Single Swaps in a Nanobody Against a Mussel C1q Domain-Containing Protein

The target is a C1q domain-containing protein from Mytilus, possibly one domain of it: MDDKLEVKIDQMKEKQTLTKSRLSHVESEVIRNSKRVAITAHPSSEGTISNTRMKFDDVKYSVGITNLSSYKTTGKFTVEHEGLYLISASVMSLTNNALYYIRLNGNDISLTHIGQHKEQHAHTGAVTLTRKLNRNDQVWLYAAGSWYLFHDVYSNLSIIKIK
The starting binder is a nanobody, numbered sequentially along the chain shown: QVQLVESGGGLVQAGDSLRLSCAASGRTDDILAMGWFRQAPGKERERVASITARNGYTDYADSVKGRFTISRDNAKRTLYLQMNTLKPEDTAVYYCAAEDKGLRDYWGQGTQVTVSS
Every structure and every binding outcome below was computed, not measured, so each one should be read as a prediction.

1. The first mutant carried serine in place of Asp59, in CDR2 of the binder. As I see it, this swap was a large predicted loss for binding, and the starting design stayed as the current lead. Asp59 had hydrogen-bonded to the target's Asn96, at both its side chain and its backbone. The model gave no reliable pose for the serine version, so its new contacts cannot be read. Serine is polar but shorter and uncharged, and it probably could not replace what the acid did.

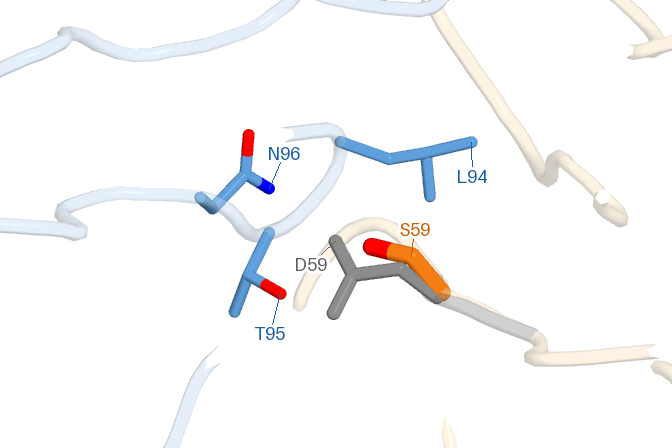
Serine in place of Asp59, laid onto the earlier design's pose, with the old side chain in gray, the new one in orange and the target's Leu94, Thr95 and Asn96 in blue. In every panel, a dashed line is a polar contact in that particular model; a bond that most other predictions lack is treated as absent in the text.

2. Next came threonine in place of Tyr57, also in CDR2. Model output for this mutant: severely impaired predicted binding to the target, so the swap was dropped. Tyr57 had packed against the target's Leu94, Thr95 and Tyr148 and hydrogen-bonded to Thr95. Threonine keeps a hydroxyl but loses the aromatic ring, and no dependable placement came out of the model. The likely reason is the lost ring, which had covered a good deal of surface.

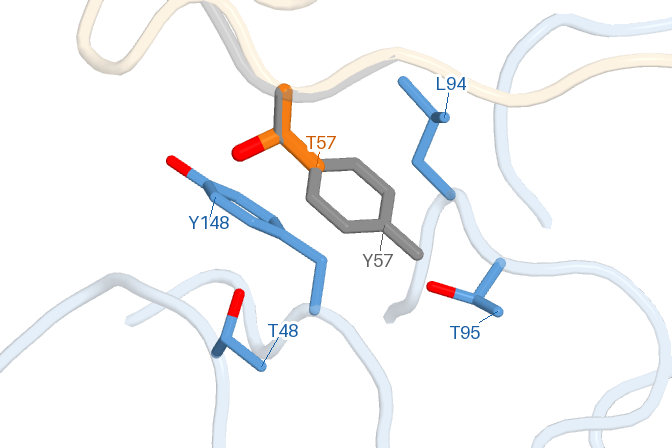
Threonine in place of Tyr57, laid onto the earlier design's pose, with the target's Thr48, Leu94, Thr95 and Tyr148.

3. This mutant had leucine in place of Ala98, in CDR3. In this variant, the predicted bond with the target was about as strong as in the current lead, which was kept. Ala98 had only grazed the target's His121, and the larger leucine did no more. There were small shifts elsewhere: the binder's Glu44 now formed a salt bridge with the target's Lys118, while Arg47 lost a backbone-to-backbone hydrogen bond with that same lysine. A side chain at the margin of the interface probably has little to gain from extra greasy bulk.

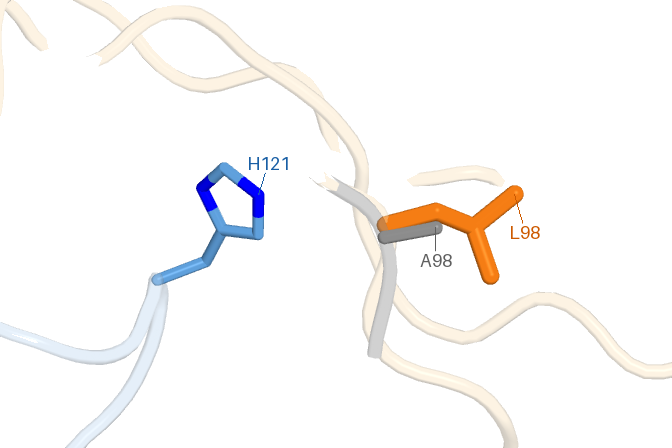
Leucine in place of Ala98, with the target's His121.

4. Here tyrosine stood in place of Lys101, in CDR3. With this swap, the binder was predicted to rank far below the current lead, which did not change. The one contact listed for Lys101 was a hydrogen bond from its backbone to the target's Tyr154. That bond does not depend directly on the side chain, so the contacts alone do not explain the size of the drop, and the mutant's own pose was too uncertain to help.

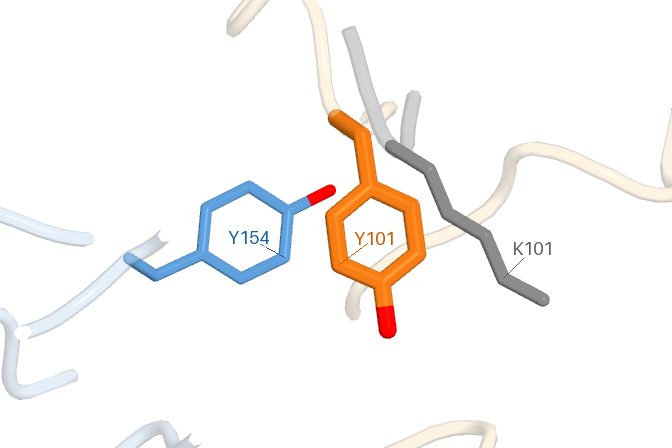
Tyrosine in place of Lys101, with the target's Tyr154.

5. The same position was tried again, with glycine in place of Lys101. Once this swap was introduced, the predicted verdict for binding was severe impairment, and it was not carried forward. Again the contact at stake was the backbone hydrogen bond to the target's Tyr154, and again the model settled on no believable pose. Tyrosine is large and glycine has no side chain, yet both failed in the prediction. What they share is the loss of lysine's positive charge, which may matter, though no listed contact shows how.

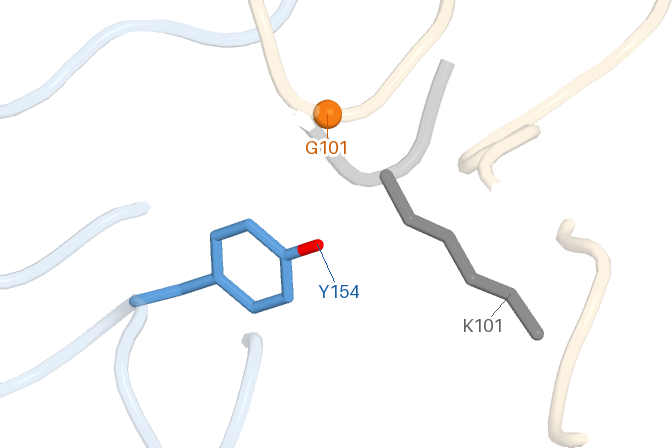
Glycine in place of Lys101, with the target's Tyr154.

6. This mutant put glycine in place of Asn55, in CDR2. As I see it, the swap was a large predicted loss for binding, and the current lead stood. Asn55 had both hydrogen-bonded to and packed against the target's Tyr148. Glycine offers no side chain for either job. That is the probable cause, although the model's pose was too unsure to show what replaced those contacts.

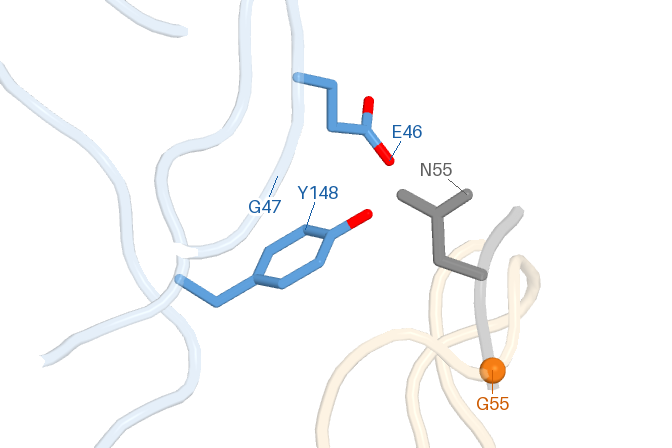
Glycine in place of Asn55, with the target's Glu46, Gly47 and Tyr148.

7. Back at position 57, methionine took the place of Tyr57. Model output for this mutant: severely impaired predicted binding to the target, and the swap was set aside. Methionine is long and greasy, so it could in principle have covered some of the surface that tyrosine had covered on Leu94 and Tyr148 of the target. It has no hydroxyl for the hydrogen bond to Thr95 and no ring. Bulk without those features was apparently not enough, though the contacts could not be checked for want of a firm pose.

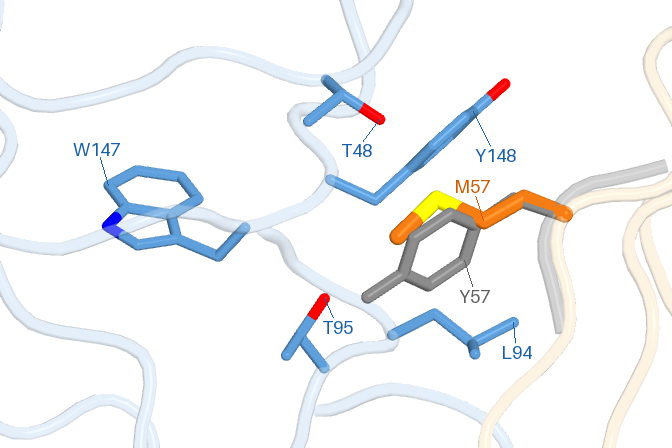
Methionine in place of Tyr57, laid onto the earlier design's pose, with the target's Thr48, Leu94, Thr95, Trp147 and Tyr148.

8. A third replacement at this position was isoleucine in place of Tyr57. In this variant, the predicted bond with the target was far weaker than in the current lead, which was retained. Isoleucine is hydrophobic but smaller than tyrosine, and like methionine it cannot make the hydrogen bond to the target's Thr95. The three mutants fit one reading: the position seems to need the ring and the hydroxyl together. No variant, however, tested the ring alone.

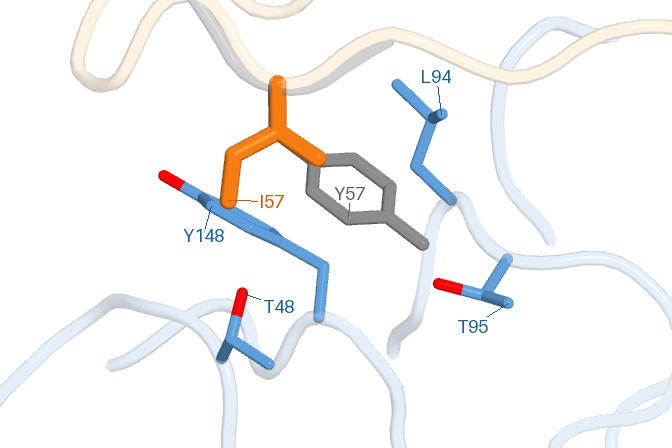
Isoleucine in place of Tyr57, laid onto the earlier design's pose, with the target's Thr48, Leu94, Thr95 and Tyr148.

9. This mutant had serine in place of Ala33, in CDR1. With this swap, the binder was predicted to rank below the current lead, a plain loss, and the alanine stayed. Ala33 had packed against the target's His121. Serine instead hydrogen-bonded to the neighbouring Gln120, and the binder's Phe37 also lost its packing on His121. A new polar contact probably did not make up for the lost nonpolar ones.

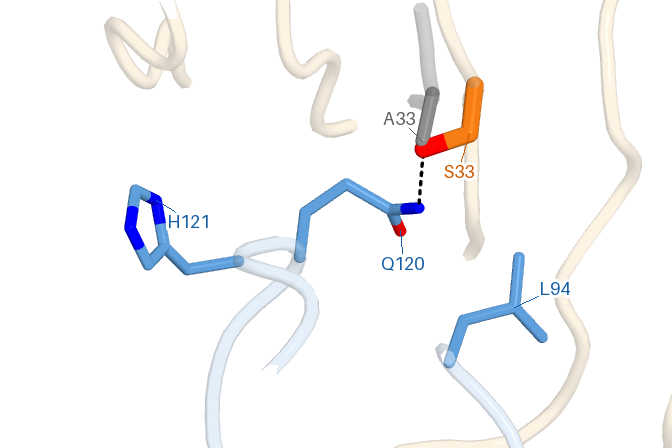
Serine in place of Ala33, with the target's Leu94, Gln120 and His121.

10. The same position then received valine in place of Ala33. Once this swap was introduced, the predicted verdict for binding was a plain improvement, so Val33 was carried forward into a new current lead. Valine packed against the target's His121, as alanine had, but with a larger nonpolar side chain. Nearby, the binder's Asp59 now packed on Leu94 and Glu99 on His121. Fuller hydrophobic contact is the likely reason, and it agrees with the loss seen for polar serine.

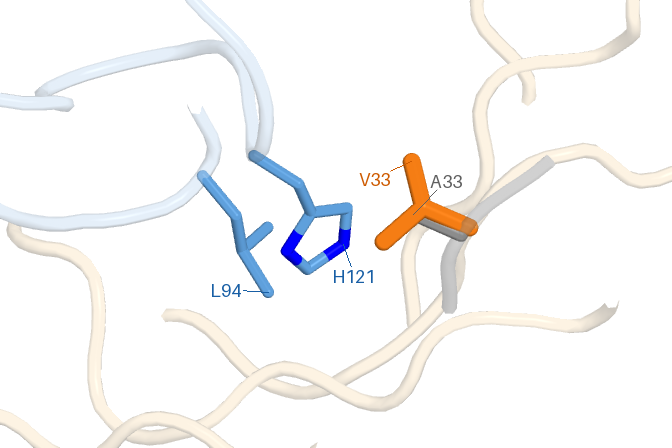
Valine in place of Ala33, with the target's Leu94 and His121.

11. Working from the lead with Val33, this mutant had arginine in place of Leu32, in CDR1. As I see it, the swap was a plain predicted loss for binding, and it was not kept. Leu32 had packed against the target's Phe150 and Tyr154, and arginine still touched both. The binder's Ser50 and Glu99, however, lost their packing on His121. A charged side chain probably suits this aromatic patch less well than a greasy one.

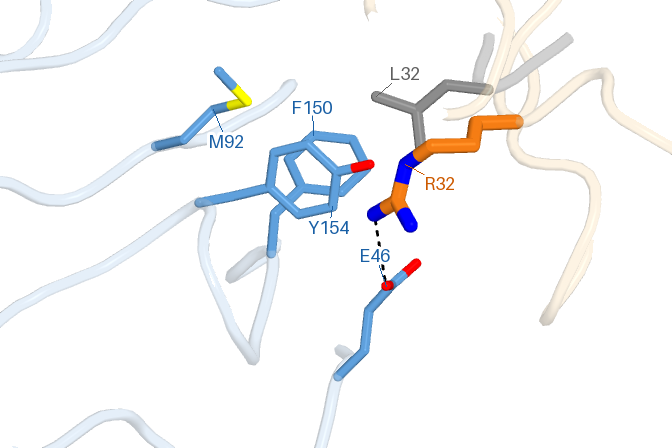
Arginine in place of Leu32, with the target's Glu46, Met92, Phe150 and Tyr154.

12. Position 59 came up again, with asparagine in place of Asp59. Model output for this mutant: severely impaired predicted binding to the target, so the aspartate remained. In the current lead, Asp59 packed against the target's Leu94. Asparagine is almost the same size but uncharged, and the model could not place the mutant with confidence. Together with the serine result, this hints that the negative charge matters, though the packing on Leu94 does not show why.

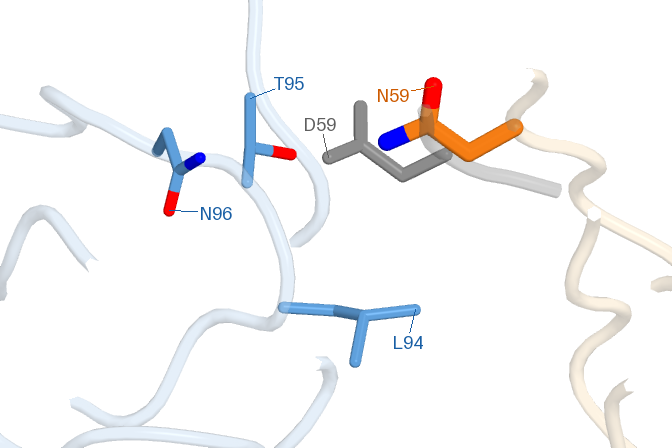
Asparagine in place of Asp59, with the target's Leu94, Thr95 and Asn96.

13. This mutant had threonine in place of Glu99, in CDR3. In this variant, the predicted bond with the target was about as strong as in the current lead, which was kept. Glu99 had packed on the target's Gln120 and His121, and its side chain had hydrogen-bonded to the backbone of His121. Threonine kept only a light touch on His121, while the binder's Thr52 gained a hydrogen bond to Tyr148. The glutamate's contacts were seemingly not essential.

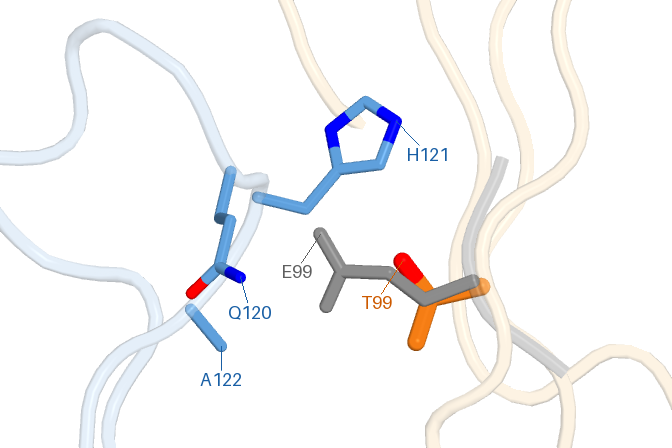
Threonine in place of Glu99, with the target's Gln120, His121 and Ala122.

14. Next was serine in place of Glu99. With this swap, the binder was predicted to rank alongside the current lead, so nothing changed. Serine, like threonine, met the target's His121 only in passing. Arg47 gained hydrogen bonds to the backbone of His117 and Lys118, while Ser50 lost its packing on His121 and Asp59 its packing on Leu94. The position appears to tolerate small polar side chains.

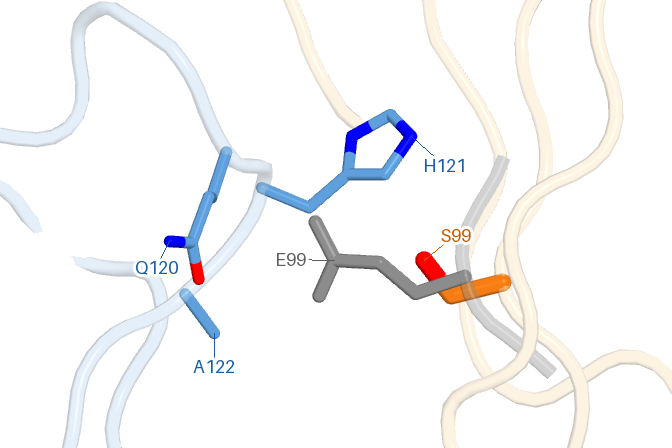
Serine in place of Glu99, with the target's Gln120, His121 and Ala122.

15. The third replacement here was histidine in place of Glu99. Once this swap was introduced, the predicted verdict for binding was severe impairment, and Glu99 stayed. Since the small threonine and serine had been tolerated, losing the glutamate's contacts cannot be the whole story. The histidine ring may simply fit badly beside Gln120 and His121 of the target, but without a trustworthy pose that remains a guess.

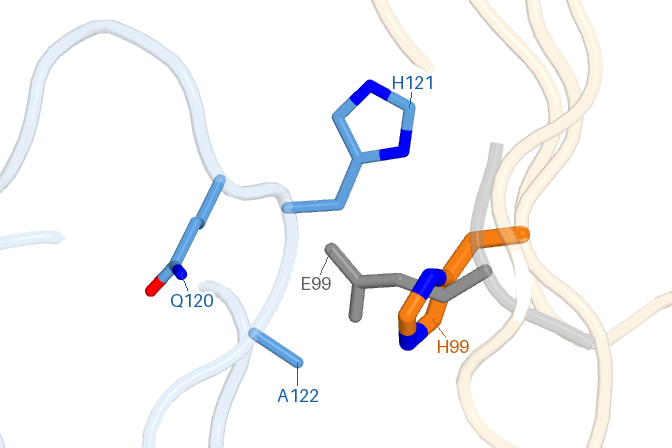
Histidine in place of Glu99, with the target's Gln120, His121 and Ala122.

16. This mutant had tyrosine in place of Arg54, in CDR2. As I see it, the swap was a large predicted loss for binding, and it was discarded. Arg54 had packed against the target's Glu46, where opposite charges can attract. Tyrosine is bulky but neutral, so the lost charge is a reasonable explanation, even though no clear pose emerged for the mutant.

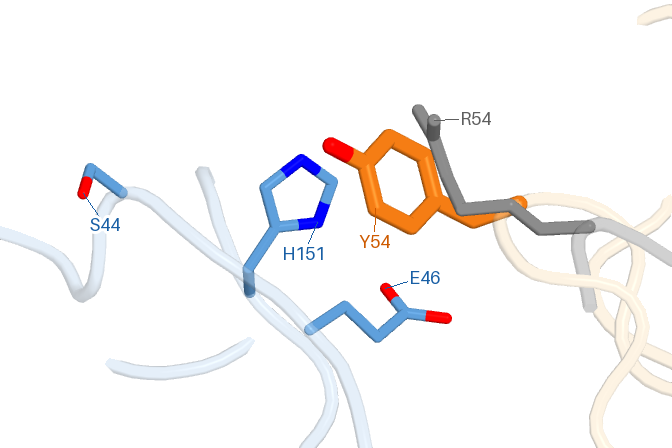
Tyrosine in place of Arg54, with the target's Ser44, Glu46 and His151.

17. Here glutamate stood in place of Gly35, in CDR1. Model output for this mutant: severely impaired predicted binding to the target, and the glycine was kept. Gly35 had hydrogen-bonded through its backbone to the target's His121. Glutamate adds a long, charged side chain where there had been none, and it probably crowded this close contact. The model offered no convincing pose to confirm that.

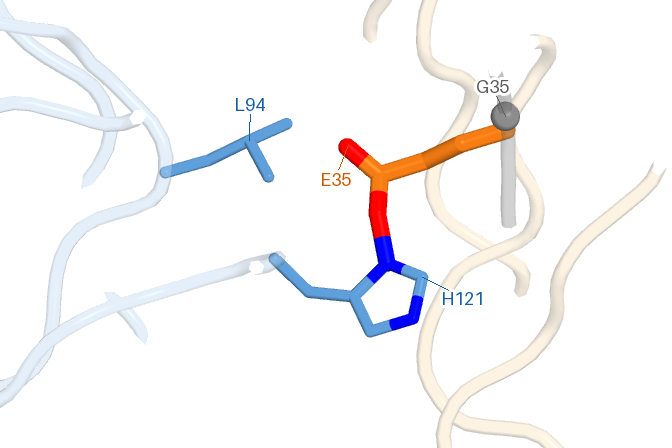
Glutamate in place of Gly35, with the target's Leu94 and His121.

18. This mutant had isoleucine in place of Thr52, in CDR2. In this variant, the predicted bond with the target was plainly stronger than in the current lead, so Ile52 joined Val33 in the new lead. Thr52 had packed on the target's Tyr148 and Phe150. Isoleucine kept both contacts and added Leu94. Trading a hydroxyl for more hydrocarbon likely suits this nonpolar patch.

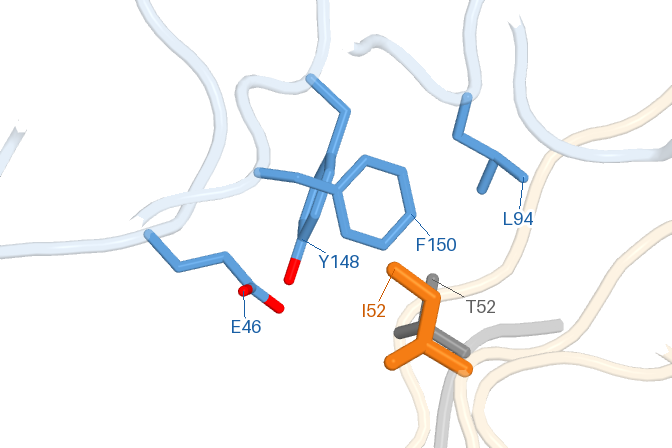
Isoleucine in place of Thr52, with the target's Glu46, Leu94, Tyr148 and Phe150.

The best design overall was this last one, with Val33 and Ile52, and it was predicted to bind far better than the starting nanobody: QVQLVESGGGLVQAGDSLRLSCAASGRTDDILVMGWFRQAPGKERERVASIIARNGYTDYADSVKGRFTISRDNAKRTLYLQMNTLKPEDTAVYYCAAEDKGLRDYWGQGTQVTVSS

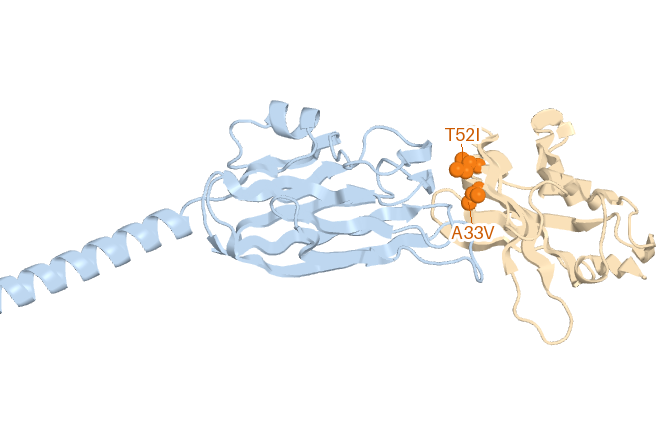
The whole final complex, with the target in pale blue, the binder in pale orange and the side chains that differ from the start as orange spheres.

What does this target want from a binder? The predictions favor a greasy centre. Binder position 33 does best with a nonpolar side chain against His121, valine over alanine and alanine over serine. Position 52 favors isoleucine against Leu94, Tyr148 and Phe150, and position 32 favors leucine over arginine beside Phe150 and Tyr154.

Around that centre, the predictions favor specific polar and charged groups. Tyr57 is best kept, since threonine, methionine and isoleucine all failed in the model. Asn55 suits Tyr148, and Arg54 suits Glu46, with which it forms a salt bridge in the final model. Asp59 and Lys101 are also best left alone, although their contacts do not fully explain why. Gly35 should stay small where it meets His121.

Position 99 is more forgiving: glutamate, threonine and serine were predicted to be about equal, but histidine was not tolerated. Position 98 gained nothing from added bulk. The things to avoid, then, are polar or charged side chains in the greasy centre, a large side chain at position 35, and the loss of the side chains at 54, 55, 57, 59 and 101.